# Nanobody variants against a SAP domain-containing protein

The starting design was a 120-residue nanobody (VHH) that had no reliable predicted placement on its target, a SAP domain-containing protein from Magnoliopsida. All structures and effects on binding were computed, and none was measured. Residues are numbered sequentially along each chain, without an antibody numbering scheme.

Target sequence: MSFHSGENEEPNKTNKRAKQHAESAEVIDKVMDYAAKGKLGSLTIPELKMFLTTKKAKVGGKKEELIQRVTGLLT

Starting design: QVQLVESGGGLVQPGGSLRLSCAASGFTFSHSIMSWVRQAPGEGFEWVSSIFGKGYKYDGDSAKGRFTTSRDDAKNTLYLQMSNLQPEDTGVYYCATGRFTTLGFYSESWGQGTQVTVSS

Co-folded model of the target and the binder:
């Protein structure tokens, strides 16, 4: 059974928020894993921006600038 | 130049404990990502855990519940507290550091390793 549990018409914000929260947590975990292993350059721009958004940081700029910003938040 | 010197390895019985240390010099320790990596005889490297400059930890599956990574910025020292050791934990344990350059690239250095042997 999918995370939707067959609910198509109700405003299933709890399930959607739980799914969005789980997907954000997966990206945060991936960013941490890649940072720990020196692989931030292998992340996609959307993944880098999602991490920055969750940390309330600016999301503009080139990929290298996003990587530097992520690095600064962790170090 | 970056120097990393691991110590604290040795022979221990199953179920025992060891505390590994890694003395660091030649870089700004407080801003670095510090990691433990291990290699069992005849196998590839297995990442054990990392601790970031702001203290965030990220542990590999083998470390969760049994190993605790910590750092002492005043002594420029990384620690790995290992408990409930089993024979499969036998291997050479390496300290590694990573730093990001102003261009966002990762640069890493490794120590010589310290041998941990878990055997009756």
């Amino acid at each position: 059974m999918s995370f939707h549990s067959g609910e198509n018409e109700e405003p299933n914000k709890t399930n959607k928020r739980a799914k969005q929260h789980a997907e954000s947590a997966e990206v945060i975990d991936k960013v941490m894993d890649y940072a720990a292993k020196g692989k931030l350059g292998s992340l996609t721009i959307p993944e880098l921006k999602m991490f920055l958004t969750t940390k309330k940081a600016k999301v503009g700029g080139k990929k290298e600038e996003l990587i530097q910003r992520v690095t600064g938040l962790l170090t | 130049q970056v120097q990393l010197v691991e110590s604290g390895g040795g022979l221990v019985q199953p179920g025992g404990s060891l505390r590994l240390s890694c003395a660091a010099s030649g870089f700004t320790f407080s801003h670095s990502i510090m990691s433990w990596v291990r290699q069992a005889p005849g196998e590839g490297f297995e990442w054990v855990s990392s601790i970031f400059g702001k203290g965030y930890k990220y542990d590999g599956d083998s470390a969760k519940g049994r190993f605790t990574t910590s750092r002492d910025d005043a002594k420029n020292t990384l620690y790995l507290q290992m408990s409930n050791l089993q024979p499969e934990d036998t291997g050479v344990y390496y300290c590694a550091t990573g730093r990001f350059t102003t261009l966002g690239f990762y640069s890493e250095s490794w120590g010589q390793g310290t041998q941990v042997t878990v055997s009756s």

## 1. Arginine 99 to tyrosine

The first edit changed arginine 99 to tyrosine in the binder's CDR3, where no contacts could yet be assigned. For this variant, the predicted affinity declined. Exchanging a positive charge for an aromatic ring left the placement uncertain, so no contact explained the loss.

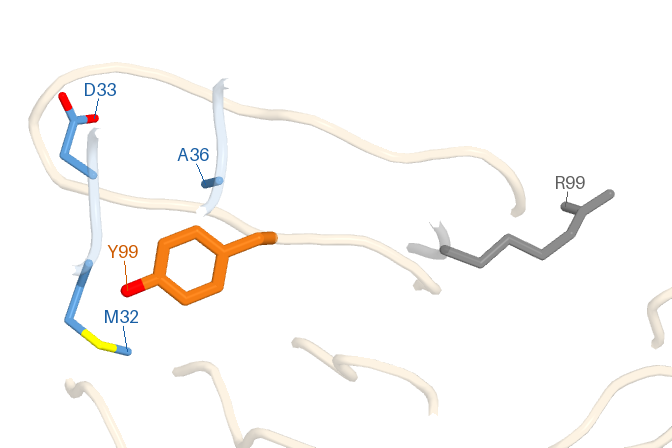
Arginine 99 to tyrosine near the target's Met32, Asp33 and Ala36, with the old side chain gray, the new one orange and target residues blue. In every panel, a dashed line is a polar contact in that particular model; only those that persist from model to model count as bonds in the text.

## 2. Glycine 53 to isoleucine

Changing glycine 53 to isoleucine put a branched side chain into CDR2, at a position with no established partner. In modelled binding, the starting design kept the advantage. The variant also lacked a dependable pose; the loop may have needed glycine's small size or backbone freedom.

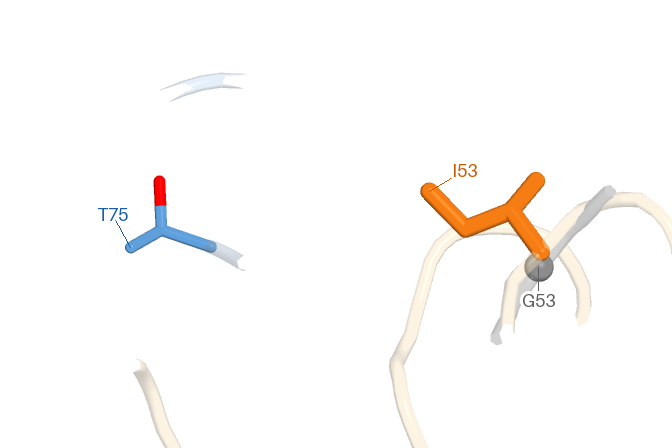
Glycine 53 to isoleucine, with the target's Thr75.

## 3. Phenylalanine 52 to leucine

The neighbouring CDR2 residue, also without known contacts, was changed from phenylalanine 52 to leucine. Carrying this smaller hydrophobic side chain, the binder was predicted to be impaired. Its position on the target remained unresolved, leaving the cause open.

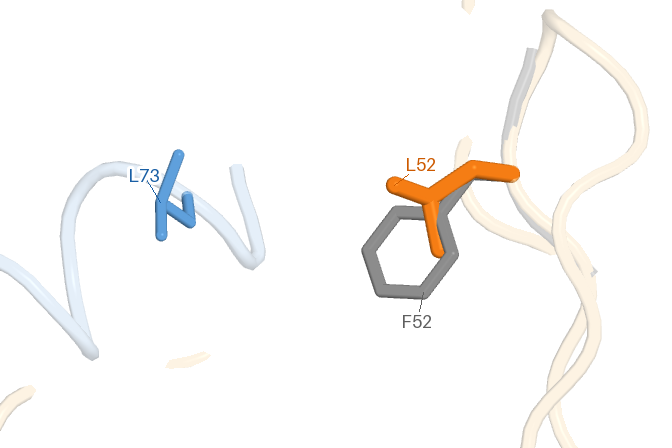
Phenylalanine 52 to leucine, with the target's Leu73.

## 4. Glycine 104 to serine

In CDR3, glycine 104 to serine added a small polar side chain where no contact had been established. The computed affinity held steady, and the starting design was retained. Ser104 grazed the target's Ile67 and Gln68, apparently too lightly to matter.

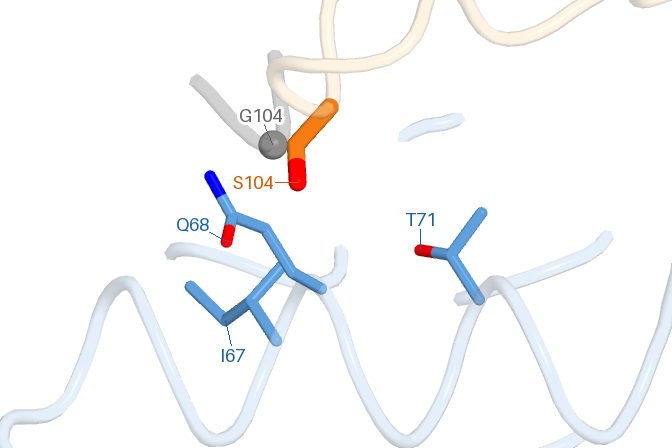
Glycine 104 to serine, with the target's Ile67, Gln68 and Thr71.

## 5. Serine 50 to glutamine

Serine 50 to glutamine lengthened a polar CDR2 residue whose partners were unknown. The predicted comparison favored the starting design. No trustworthy pose emerged to show why.

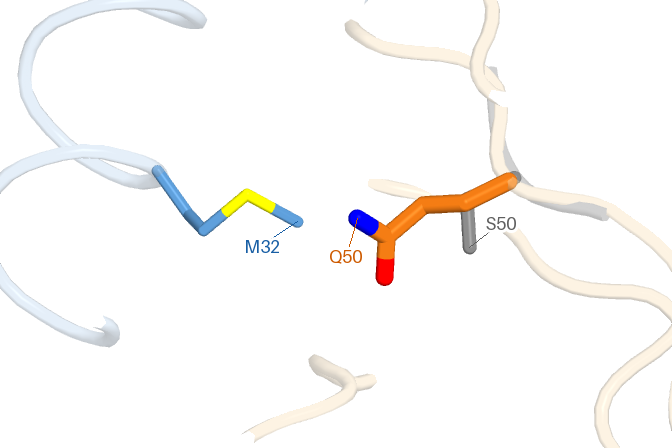
Serine 50 to glutamine, with the target's Met32.

## 6. Phenylalanine 52 to tryptophan

Phenylalanine 52 to tryptophan enlarged the CDR2 ring, which still had no assigned contacts. With this edit, the binder was expected to bind less well, and its placement stayed uncertain. Since leucine had also lost ground, the size and shape of phenylalanine may have suited this position.

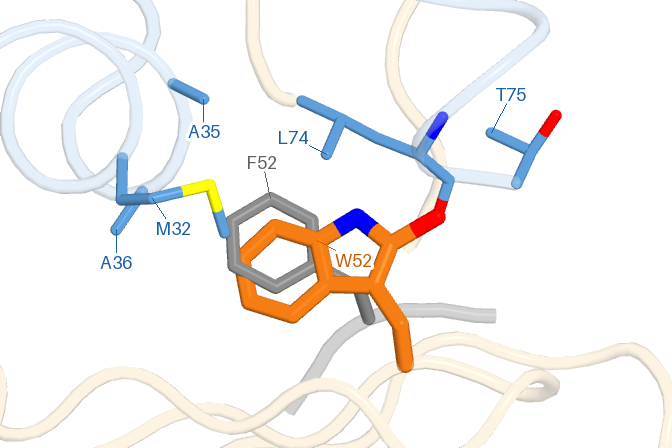
Phenylalanine 52 to tryptophan, with the target's Met32, Ala35, Ala36, Leu74 and Thr75.

## 7. Glycine 53 to arginine

Glycine 53 to arginine introduced a long, charged side chain into the still unplaced CDR2. Modelled affinity declined, again without a settled pose. Hydrophobic and charged replacements had now both fared worse, suggesting that bulk itself was unwelcome.

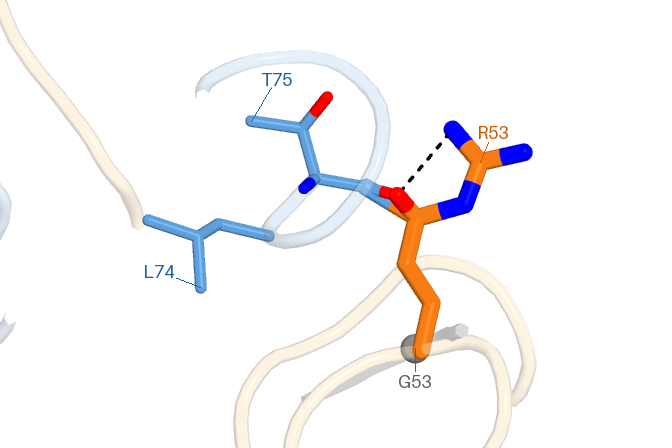
Glycine 53 to arginine, with the target's Leu74 and Thr75.

## 8. Glycine 98 to threonine and threonine 101 to glycine

This variant combined glycine 98 to threonine with threonine 101 to glycine, both at CDR3 positions without defined contacts. In predicted binding it had the advantage over the starting design, and both edits were carried forward in the best design so far.

The binder now had a defined pose, in which Thr98 hydrogen-bonded to the backbone of the target's Ala36, while Gly101 made no lasting contact. The threonine hydroxyl may have anchored the loop and the glycine may have let it bend, but their contributions could not be separated.

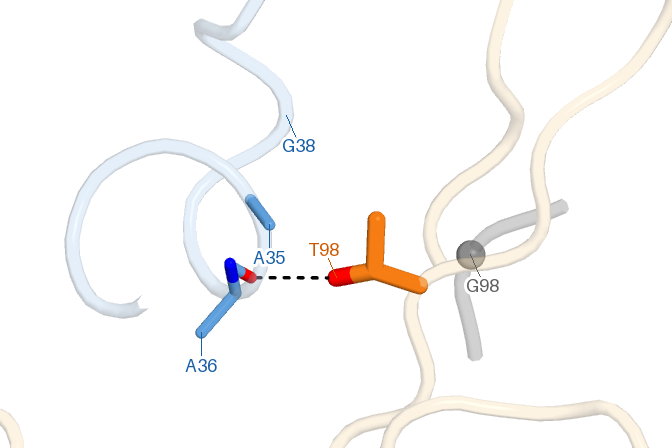
Glycine 98 to threonine, with the target's Ala35, Ala36 and Gly38.

## 9. Threonine 102 to tyrosine

The next edit was threonine 102 to tyrosine, at a CDR3 residue that only brushed the target's Gln68. The binder's computed affinity was essentially unchanged, and the edit was not kept. Tyr102 touched Gln68 just as lightly, so the ring probably found no further surface to cover.

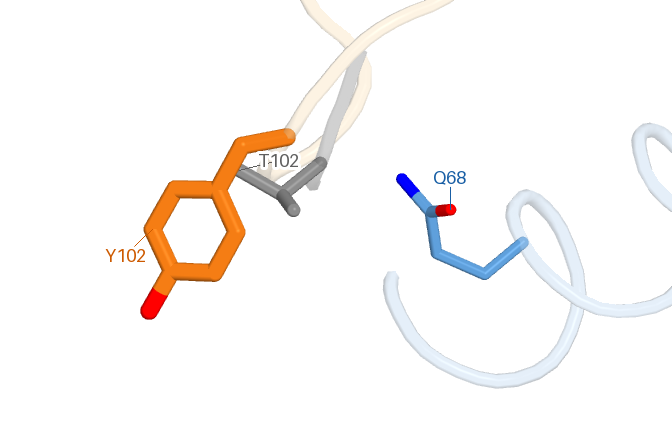
Threonine 102 to tyrosine, with the target's Gln68.

## 10. Tyrosine 56 to aspartate and tyrosine 58 to aspartate

Tyrosine 56 to aspartate and tyrosine 58 to aspartate were made together in CDR2. Tyr56 had rested against the target's Met32 and Leu74, and Tyr58 against its Asp29, Met32 and Asp33. Predicted affinity fell sharply.

The variant no longer had a reliable pose. The edits removed aromatic cover from hydrophobic residues, and Asp58 would have brought negative charge toward the target's aspartates. Either effect could have contributed.

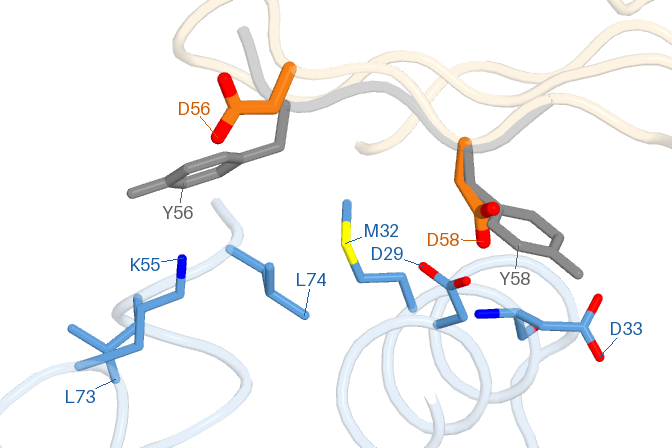
Tyrosines 56 and 58 to aspartate, with the target's Asp29, Met32, Asp33, Lys55, Leu73 and Leu74.

## 11. Phenylalanine 52 to aspartate and glycine 53 to valine

Also in CDR2, phenylalanine 52 to aspartate was paired with glycine 53 to valine. Phe52 had lain against the target's Met32 and Leu74, and Gly53 had formed a backbone hydrogen bond with Leu74. In modelled binding, the best design so far won by a wide margin.

The defined pose was lost. A carboxylate probably suited the hydrophobic patch poorly, and valine may have crowded the close backbone approach. Both readings agreed with the earlier single edits, although the blame could not be divided.

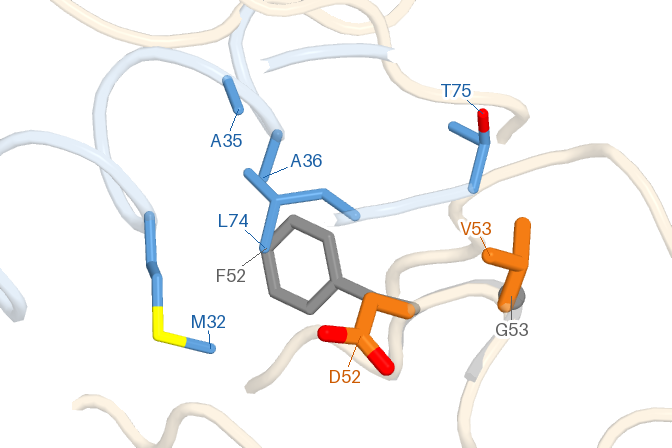
Phenylalanine 52 to aspartate and glycine 53 to valine, with the target's Met32, Ala35, Ala36, Leu74 and Thr75.

## 12. Tyrosine 106 to glycine

Tyrosine 106 to glycine removed a CDR3 ring that had leaned on Gly38, in a loop of the target. Carrying this edit, the binder was predicted to bind better, and it became the best design so far.

Gly106 formed a backbone hydrogen bond with Gly38. Elsewhere, the binder's His31 bonded to the backbone of Thr75, its Ile33 met Thr75, and its Thr98 settled against Ala36, while its Phe100 left Thr71. Removing the side chain probably let the main chains approach and the binder reseat.

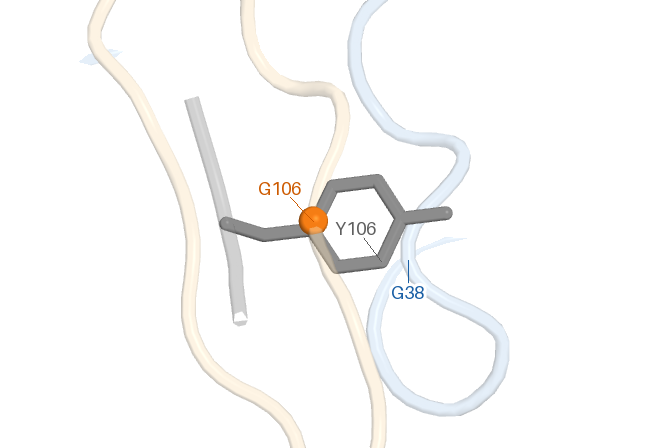
Tyrosine 106 to glycine, with the target's Gly38.

## 13. Tyrosine 58 to phenylalanine and glycine 106 to asparagine

Tyrosine 58 to phenylalanine removed a hydroxyl from the CDR2 ring lying on the target's Asp29, Met32 and Asp33. Alongside it, glycine 106 to asparagine altered the CDR3 residue bonded to the target's Gly38. The computed affinity dropped steeply.

The binder could no longer be placed with confidence. Asparagine may have obstructed the backbone approach, as tyrosine seemed to have done, or the hydroxyl may have mattered beside the aspartates. The pairing left this undecided.

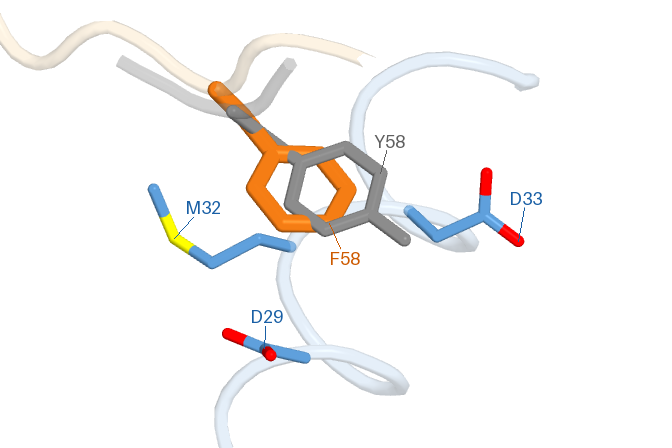
Tyrosine 58 to phenylalanine, with the target's Asp29, Met32 and Asp33.

## 14. Serine 30 to glutamate and tyrosine 56 to asparagine

This variant joined serine 30 to glutamate in CDR1 with tyrosine 56 to asparagine in CDR2. Ser30 had skimmed the target's Thr75, and Tyr56 now lay against its Met32 and Lys55. The predicted comparison with the best design so far was a tie, and neither edit was kept.

Glu30 had no persistent partner, while Asn56 retained the contact with Met32 alone. Unless the edits offset each other, the ring at 56 was dispensable, suggesting that the double aspartate variant had suffered from its charge or from losing Tyr58.

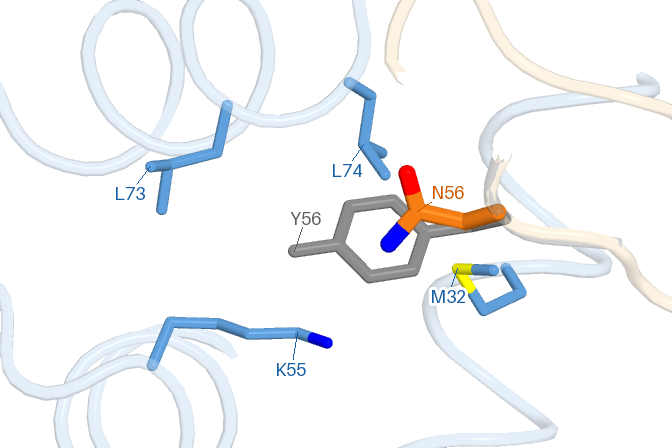
Tyrosine 56 to asparagine, with the target's Met32, Lys55, Leu73 and Leu74.

## 15. Phenylalanine 100 to leucine

Phenylalanine 100 to leucine reduced a CDR3 side chain that sat against the target's Ala35, Gly38 and Leu40. The binder's expected affinity improved, making this variant the best design so far.

Leu100 kept the same partners. In CDR2, the binder's Lys54 gained contact with the target's Leu73 and Leu74, including a backbone hydrogen bond to Leu74. The smaller side chain may have preserved hydrophobic contact while letting the other loop sit closer.

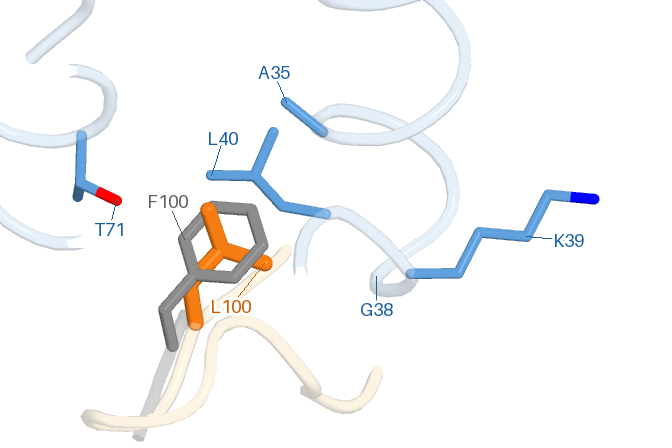
Phenylalanine 100 to leucine, with the target's Ala35, Gly38, Lys39, Leu40 and Thr71.

## 16. Phenylalanine 105 to arginine

Phenylalanine 105 to arginine replaced a CDR3 ring that had spread across the target's Lys39, Gly41 and Ser42. Predicted affinity declined, and the edit was not kept.

Arg105 made only a glancing contact with the target's Gly38. The binder's Leu100 reached Thr71, but its Lys54 and Gly104 lost their backbone hydrogen bonds to Leu74 and Gly41, respectively. The flat ring had probably steadied the loop, and a positive charge may have been unfavorable beside Lys39.

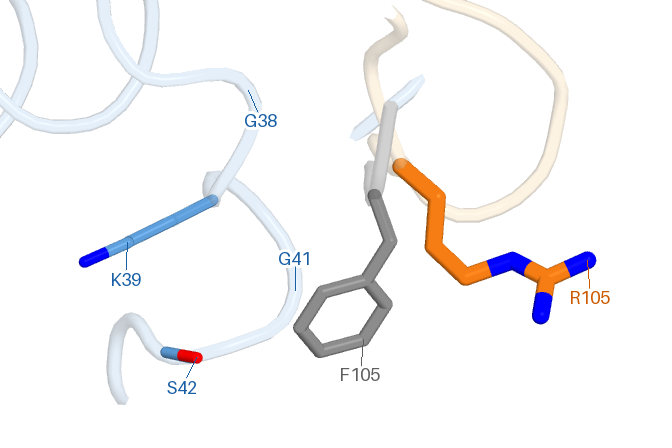
Phenylalanine 105 to arginine, with the target's Gly38, Lys39, Gly41 and Ser42.

## The best design and what the target favored

The best design overall was variant 15, carrying glycine 98 to threonine, phenylalanine 100 to leucine, threonine 101 to glycine and tyrosine 106 to glycine, all in CDR3. It was predicted to bind far better than the starting design, with a confidently modelled interface.

Final design: QVQLVESGGGLVQPGGSLRLSCAASGFTFSHSIMSWVRQAPGEGFEWVSSIFGKGYKYDGDSAKGRFTTSRDDAKNTLYLQMSNLQPEDTGVYYCATTRLGTLGFGSESWGQGTQVTVSS

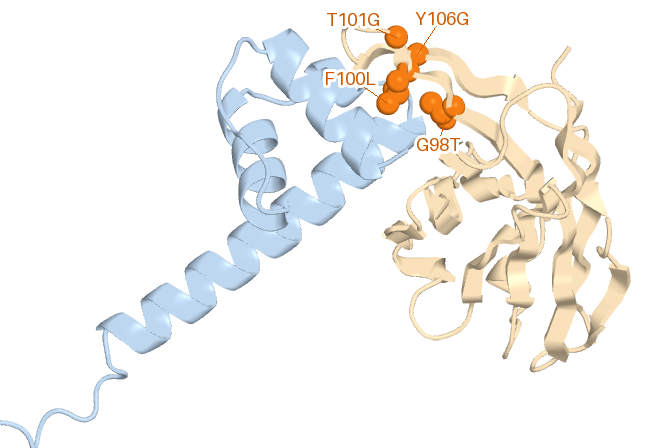
The whole final complex, with the target pale blue, the binder pale orange and side chains that differ from the start as orange spheres.

The predictions favored a CDR3 that lay close to the target's main chain from Ala36 to Ser42. Threonine at 98, introduced with glycine at 101, bonded to the backbone of Ala36. Leucine at 100 suited Ala35, Gly38 and Leu40 better than phenylalanine did, whereas the ring at 105 was preferred to arginine over Lys39, Gly41 and Ser42. Glycine at 106 bonded to Gly38, and glycine at 104 to Leu40 and Gly41, although serine at 104 had been tolerated in the starting design.

In CDR2, they favored phenylalanine at 52 against the target's hydrophobic Met32, Ala35 and Leu74, glycine at 53 for backbone bonding to Leu74, and probably tyrosine at 58 across Asp29, Met32 and Asp33. The binder's Lys54 engaged the target from Gly72 to Thr75, with its Ile33, framework Trp47 and Leu103 adding contacts, but none of these was varied. Positions 30, 56 and 102 appeared more permissive.

The modelled results argued against bulky side chains at 53 and 106, where the backbones met, against replacing Phe52 or putting arginine at 105, and, on the evidence of paired edits, against aspartates on the CDR2 face that covered the target's Met32 and Leu74.